# Reading a nanobody interface, substitution by substitution

Target, a bacterial GIY-YIG domain-containing protein: MKSFYAYIMASKRNGTLYVGSTSDLIKRVWEHKNKVIPGFSARYNVHILVYYEVHETYIEAARREKRFKNWCRQWKLNLIEELNPEWRDLYEEICS

Starting nanobody: QVQLVESGGGLVQAGGSLRLSCAASGSTVSRYDMGWYRQAPGKERELVAAIFRRGSTYYADSVKGRFTISRDNAKNTVYLQMNSLKPEDTAVYYCNFLRIYLDDGDYELDSYWGKGTPVTVSS

The two are predicted to dock like this:
């Protein structure tokens, strides 16, 4: 069964946030870390995976990404603080 | 300074095999998460396989079951065994070493790339 993801990257605790969705979370996070994705993510050093959600379909993940992009910054911060209050890089758990 | 040198690329018939090597100098391979990327003409680089510091591996769906990544700490080298090659595997293959570490509570990141080794799979 293939999984799809909506995720939030950060530059640091309470730093710049980046929202995305993907069918391959490990690959996408690695691309952010290596600045393979040009533009905003690379410019602001957005390299820490601070939140992700699993969805059964591409459409569900894409809708969630769009919703996150429409949220104000504080709502995204509240979500992160509730579920990942230490702002741990979740990269380690998805690679284990 | 960390330097990465790829080798083992070339021309091979569909269904054939190649083994890519990435020899590292300037640091030990065990300190890094290591990956192989490929870039076909007109396309962006994509991660195809990785081996992480703790020993777990990642494979892109397009190469699962055909490619195997491994590491030889004694030779300071990472390998990509590519079997059952297909024309869509044609690309320049790059190795990438990535280290993430905490420095005074902040995540820091070192990233190194090789020069690439071309692989052509003919039908």
């Amino acid at each position: 069964m293939k999984s799809f993801y909506a995720y939030i990257m950060a530059s640091k605790r309470n730093g710049t946030l980046y929202v995305g969705s993907t069918s391959d979370l490990i690959k996408r996070v690695w691309e952010h870390k290596n600045k393979v994705i040009p533009g905003f993510s690379a410019r602001y050093n957005v390299h820490i995976l601070v939140y992700y959600e699993v969805h059964e379909t591409y459409i569900e993940a894409a809708r969630r990404e769009k919703r996150f992009k429409n949220w104000c910054r504080q709502w995204k911060l509240n979500l992160i603080e509730e579920l990942n209050p230490e702002w741990r890089d979740l990269y380690e758990e998805i690679c284990s | 300074q960390v330097q990465l040198v790829e080798s083992g690329g070339g021309l091979v018939q569909a269904g054939g095999s190649l083994r890519l090597s990435c020899a590292a100098s300037g640091s030990t391979v065990s300190r890094y998460d290591m990956g192989w990327y490929r870039q076909a003409p007109g396309k962006e680089r994509e991660l195809v396989a990785a081996i992480f510091r703790r020993g777990s591996t990642y494979y892109a769906d397009s190469v699962k079951g055909r490619f195997t990544i491994s590491r030889d700490n004694a030779k300071n080298t990472v390998y990509l065994q590519m079997n059952s090659l297909k024309p869509e595997d044609t690309a320049v293959y790059y190795c990438n070493f990535l280290r993430i570490y905490l420095d005074d509570g902040d995540y820091e990141l070192d990233s190194y790339w090789g020069k690439g080794t071309p692989v052509t799979v003919s039908s």

The site centers on the target's helical residues I26, K27, W30, K33 and N34. Nearby lie H47 and I48 on a strand, D24 and D89 in loops, and Y91, E92 and C95 on another helix. The nanobody meets this surface with its three CDR loops and part of its framework. Numbering is sequential along each chain and follows no antibody scheme.

Every structure and change in binding here comes from prediction, not measurement. Each candidate is compared with the parent, the best design so far, and all substitutions are in the binder.

## 1. M34N

What happens when M34N puts a small polar amide in place of a CDR1 methionine?

Result: The substitution is predicted to stabilize the complex, and the candidate becomes the parent. Both side chains only graze target W30, while binder Y107 loses its backbone hydrogen bond to target H47. These contacts do not explain the gain.

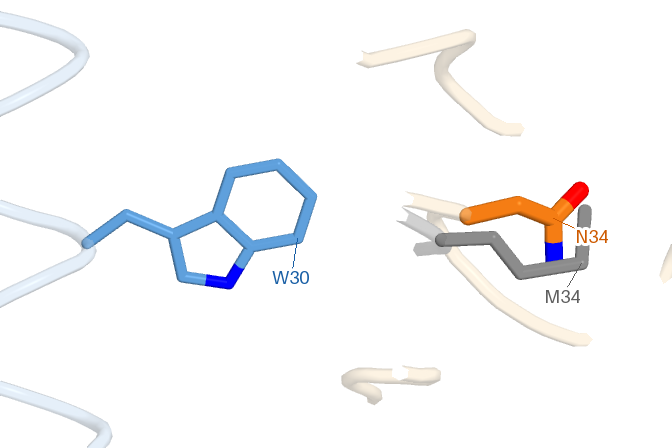
M34N beside target W30, with the old side chain gray, the new one orange and target residues blue. Only one of the repeated predictions is pictured each time, with dashes for its possible hydrogen bonds; some don't hold up in repeat predictions, and the text doesn't count them.

## 2. T28D/F52L

How does T28D/F52L fare, adding an acid to CDR1 and replacing a CDR2 ring with leucine?

Result: The pair is predicted to destabilize the complex greatly, so the parent stays. No reliable pose emerges. In the parent, T28 has no steady contact, whereas F52 rests against target W30 and C95. Losing that broad aromatic face is a plausible cause, though the acid may contribute.

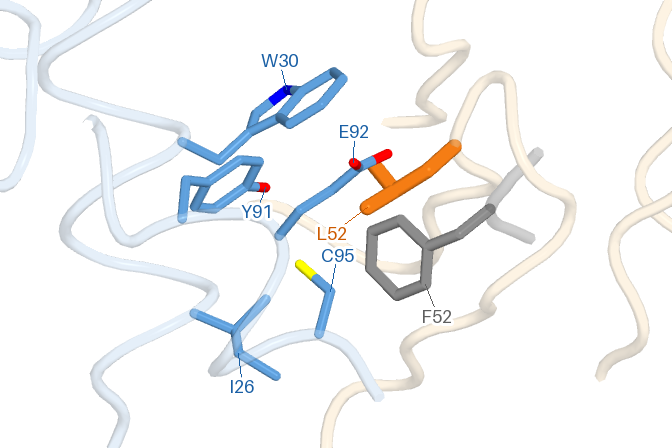
F52L with target I26, W30, Y91 and C95.

## 3. N96H/Y107F

In CDR3, what follows from N96H/Y107F, which swaps an amide for an imidazole and removes a hydroxyl?

Result: A large destabilization is predicted, and both substitutions are dropped. The binder's placement becomes uncertain. The parent's N96 hydrogen-bonds to target N34, and its Y107 lies against target I48, R88 and D89, bonding to the D89 backbone. Histidine changes the bonding geometry and phenylalanine has no side-chain donor, so either could be responsible.

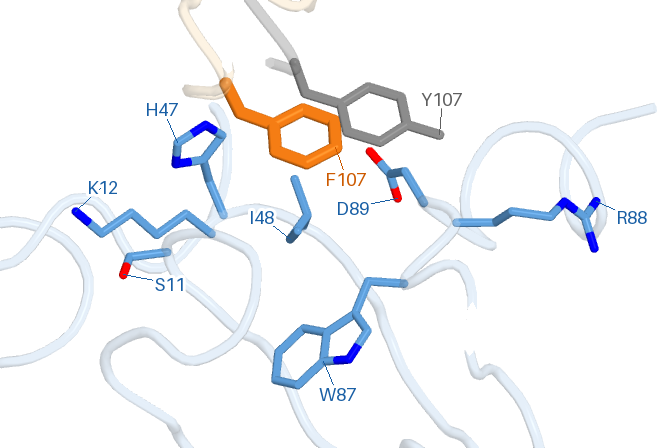
Y107F among target I48, R88 and D89.

## 4. L109T

What does L109T do, placing a shorter, hydroxyl-bearing side chain in CDR3?

Result: This candidate is predicted to stabilize the complex and takes over as the parent. Leucine only leans on target K33. Threonine keeps that contact and adds a hydrogen bond to target H47, which suggests that this polar patch rewards a residue able to both pack and bond.

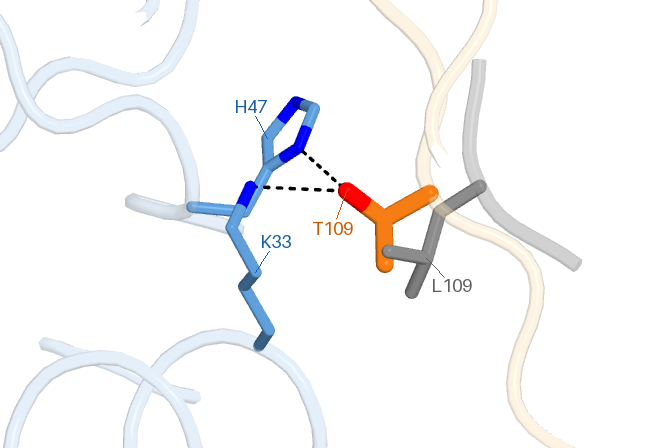
L109T next to target K33 and H47.

## 5. S56T/I100T

What comes of S56T/I100T, which introduces threonine into both CDR2 and CDR3?

Result: Together they are predicted to stabilize the complex, and both are carried forward. T56 keeps serine's hydrogen bond to the target C95 backbone and, with its extra methyl group, also touches target S96. Position 100 trades isoleucine's packing against target K33 and Y91 for a hydrogen bond to K33. Binder T109 also settles against target H47. Neither substitution can be credited alone.

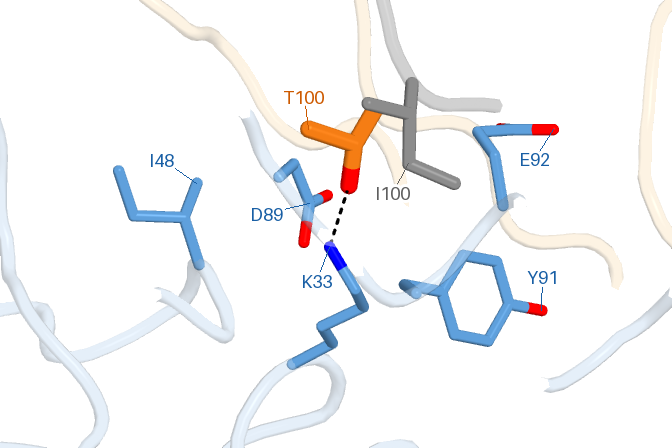
I100T near target K33, D89 and Y91.

## 6. Y107E

How does the interface respond to Y107E, glutamate for tyrosine in CDR3?

Result: The substitution is predicted to destabilize the complex severely, and the parent is kept. Glutamate still reaches target I48 but loses tyrosine's packing and backbone hydrogen bond at target D89. Binder D33 and T109 also lose packing. The ring and hydroxyl probably anchor this loop, and an acid is an unlikely partner for D89.

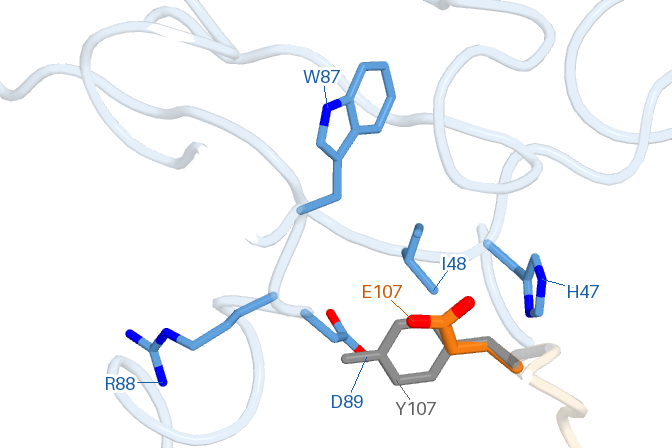
Y107E with target H47, I48 and D89.

## 7. D33F/T109Y

What if D33F/T109Y brings aromatic rings into CDR1 and CDR3?

Result: The prediction is a strongly destabilized complex, so neither is retained. F33 removes a negative charge near target E92 and packs against Y91 and E92, but gives up aspartate's hydrogen bond to Y91 and contact with W30. Y109 gains packing and a hydrogen bond at target K35, losing the K33 contact and the bond to H47. Binder Y37 also loses its bond to target N34. The lost hydrogen bonds may outweigh any relief from repulsion.

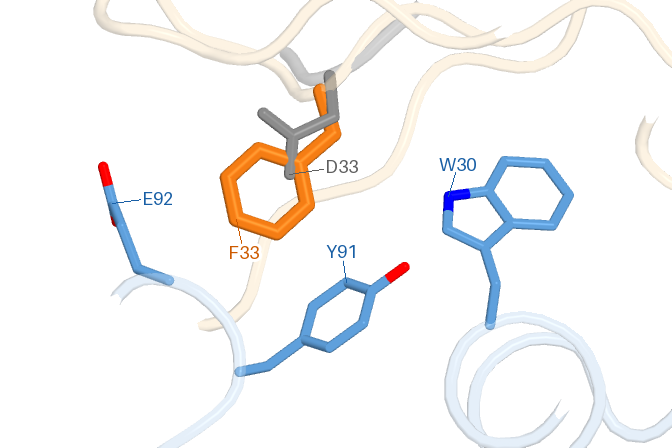
D33F facing target W30, Y91 and E92.

## 8. L98G

What is the effect of L98G, which removes a CDR3 side chain?

Result: Glycine is predicted to destabilize the complex greatly, leaving the parent in place. Leucine packs against target W30 and K33, whereas glycine merely brushes target N34. Binder D33 also loses its hold on target Y91, and new hydrogen bonds from binder Y37 and N96 to W30 do not compensate. Leucine likely fills space beside the tryptophan ring, and glycine may also loosen the loop.

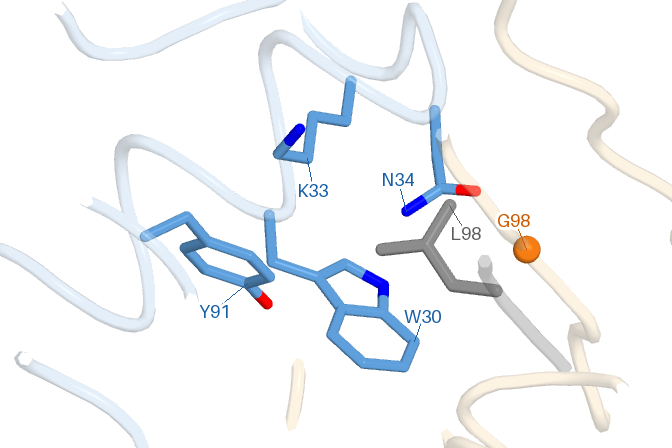
L98G near target W30, K33 and N34.

## 9. F52V/Y107I

How do branched aliphatic residues perform when F52V/Y107I replaces rings in CDR2 and CDR3?

Result: A much less stable complex is predicted, and the parent stands. V52 touches target Y91 and C95 but loses phenylalanine's contacts with I26 and W30. I107 leaves target I48 and D89 for S11 and K12. Hydrophobicity alone seems insufficient to preserve these contacts, though the two effects cannot be separated.

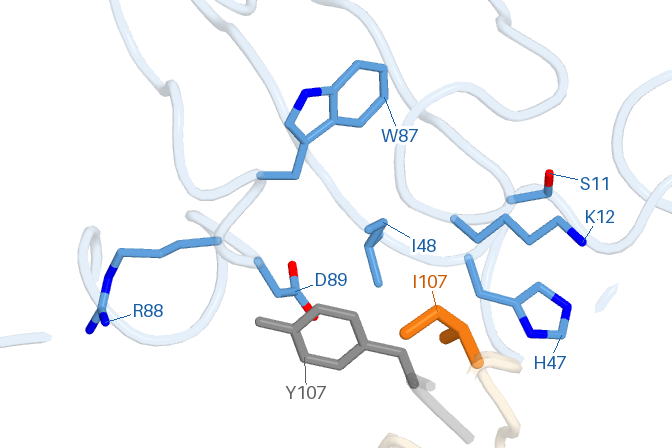
Y107I with target S11, K12, I48 and D89.

## 10. N34Y/T100Y

Where does N34Y/T100Y lead, with tyrosines replacing small polar residues in CDR1 and CDR3?

Result: The pair is predicted to destabilize the complex sharply and is set aside. No dependable binding arrangement is found. In the parent, binder N34 scarcely reaches target W30, and T100 hydrogen-bonds to target K33. Either large ring might crowd its surroundings, but the cause is unresolved.

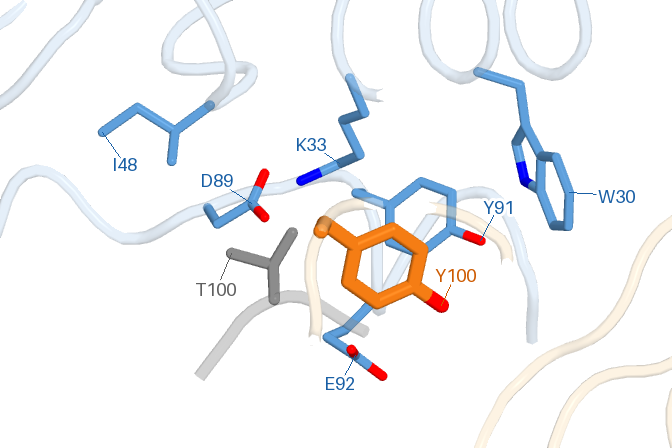
T100Y laid onto the parent's pose, near target K33, D89 and Y91.

## 11. Y58W/N96G

What results from Y58W/N96G, enlarging a CDR2 ring while removing a CDR3 amide?

Result: This combination is predicted to destabilize the complex heavily, so the parent remains. W58 keeps the packing on target D24 and I26 and adds K27, but lacks tyrosine's hydrogen bond to D24. G96 loses the bond to target N34 and only skims W30. Binder D33 and F52 lose some packing too. A larger ring apparently does not offset these losses.

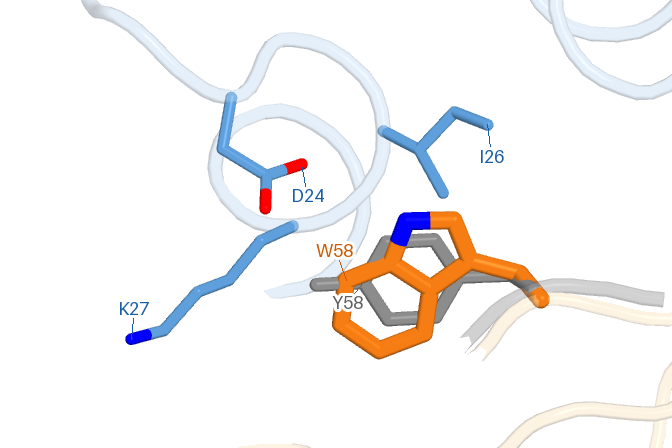
Y58W against target D24, I26 and K27.

## 12. L98Y/Y107N

What happens when L98Y/Y107N adds a ring at one CDR3 position and removes one at another?

Result: The complex is predicted to be greatly destabilized, and the candidate is discarded. Its pose is too uncertain to read. Tyrosine may not fit where leucine meets target W30 and K33, and asparagine may be too short to span target I48 and D89. Either could account for the loss.

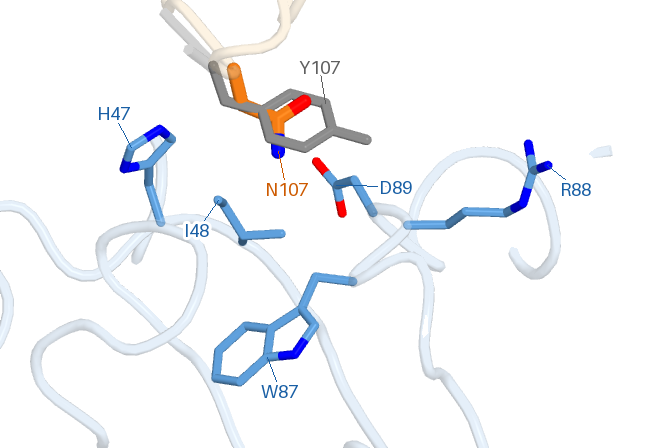
Y107N with target H47, I48 and D89.

## 13. T109L

What does T109L do, returning this CDR3 position to leucine in the current parent?

Result: The reversal is predicted to destabilize the complex substantially, so threonine stays. Leucine retains the packing against target K33 but loses both packing and hydrogen bonding at H47, while binder N96 gains a bond to target W30. Together with candidate 4, this supports the inference that threonine's fit with H47 matters more than extra hydrophobic bulk.

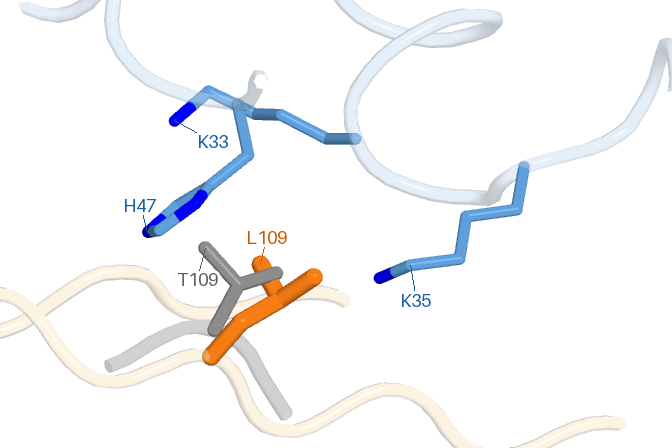
T109L beside target K33, K35 and H47.

## 14. R31S/T100N

How does R31S/T100N compare, removing a CDR1 charge and placing an amide in CDR3?

Result: It is predicted to destabilize the complex, though less than the other rejected candidates, and the parent is unchanged. Neither arginine nor serine at 31 contacts the target steadily. N100 keeps the hydrogen bond to target K33 and adds one to D89, while binder T109 loses its packing on target H47. An added hydrogen bond does not guarantee a gain, and the contacts leave the cause unclear.

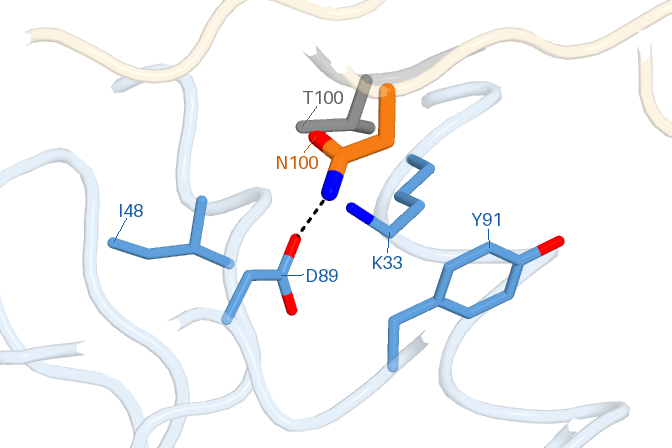
T100N near target K33 and D89.

## 15. Y58Q

What follows when Y58Q exchanges a CDR2 tyrosine for a flexible amide?

Result: Glutamine is predicted to destabilize the complex considerably and is not adopted. It preserves the hydrogen bond to target D24 and contact with I26, but loses the packing against D24. Farther away, binder D33 disengages from target Y91, and binder Y37 gains a bond to target W30. The rigid ring may help position the binder in a way that hydrogen bonding alone cannot.

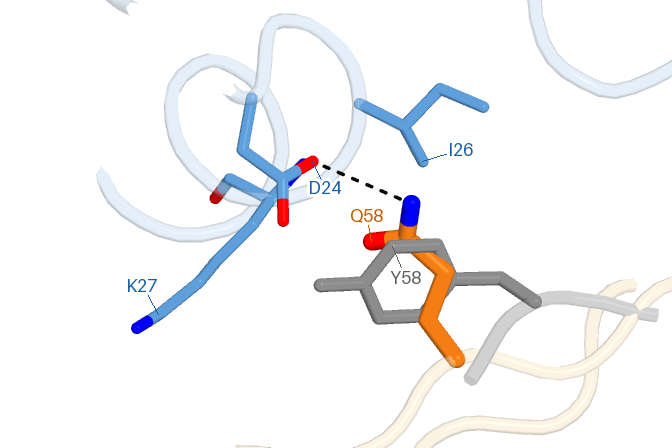
Y58Q with target D24, I26 and K27.

## 16. F52D/Y107R

How does F52D/Y107R behave, putting charges in place of rings in CDR2 and CDR3?

Result: A large destabilization of the complex is predicted, and the parent is retained. No trustworthy pose is obtained. Aspartate seems ill suited to the nonpolar surface of target I26, W30 and C95. Arginine could in principle pair with target D89, but nothing here shows that it does, and neither substitution can be blamed alone.

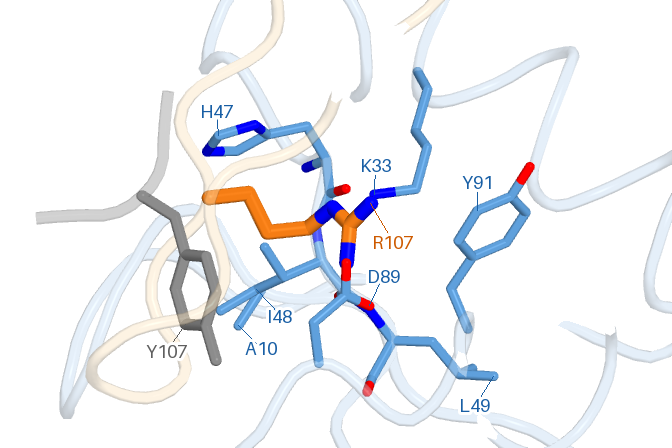
Y107R laid onto the parent's pose, near target H47, I48 and D89.

## What this target wants

The best design is candidate 5, carrying M34N/S56T/I100T/L109T: QVQLVESGGGLVQAGGSLRLSCAASGSTVSRYDNGWYRQAPGKERELVAAIFRRGTTYYADSVKGRFTISRDNAKNTVYLQMNSLKPEDTAVYYCNFLRTYLDDGDYETDSYWGKGTPVTVSS

It is predicted to form a much more stable complex than the starting nanobody, with moderate confidence in the modelled interface.

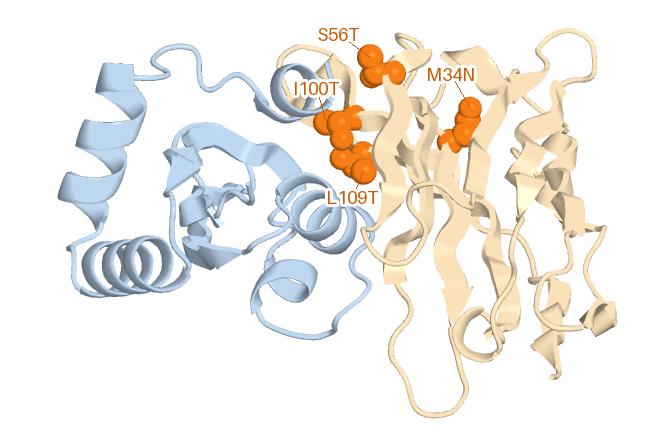
The final complex, with the target pale blue, the binder pale orange and side chains that differ from the start as orange spheres.

The predictions favor nonpolar cover around target W30. Binder L98 supplies a medium-sized aliphatic side chain there and F52 an aromatic ring, although F52 is only ever replaced alongside another residue. Binder Y37, L47 and A50 complete the cover but go untested, as do the salt bridges from binder E46, R53 and D61 to target K27, E92 and K2, respectively.

On the flanks, the predictions favor tyrosines that both pack and hydrogen-bond: binder Y58 at target D24 and I26, and binder Y107 at target I48 and D89. Small polar residues suit the rest, most clearly T109 at target K33 and H47. With less direct evidence, T56 suits the target C95 backbone, T100 target K33, N96 target N34, and D33 target Y91. Asparagine is preferred to methionine at binder position 34, for reasons the contacts do not reveal.

The predictions argue against removing the leucine at 98, giving up the rings at 52, 58 and 107, or trading the small hydrogen-bonding residues for bulkier ones.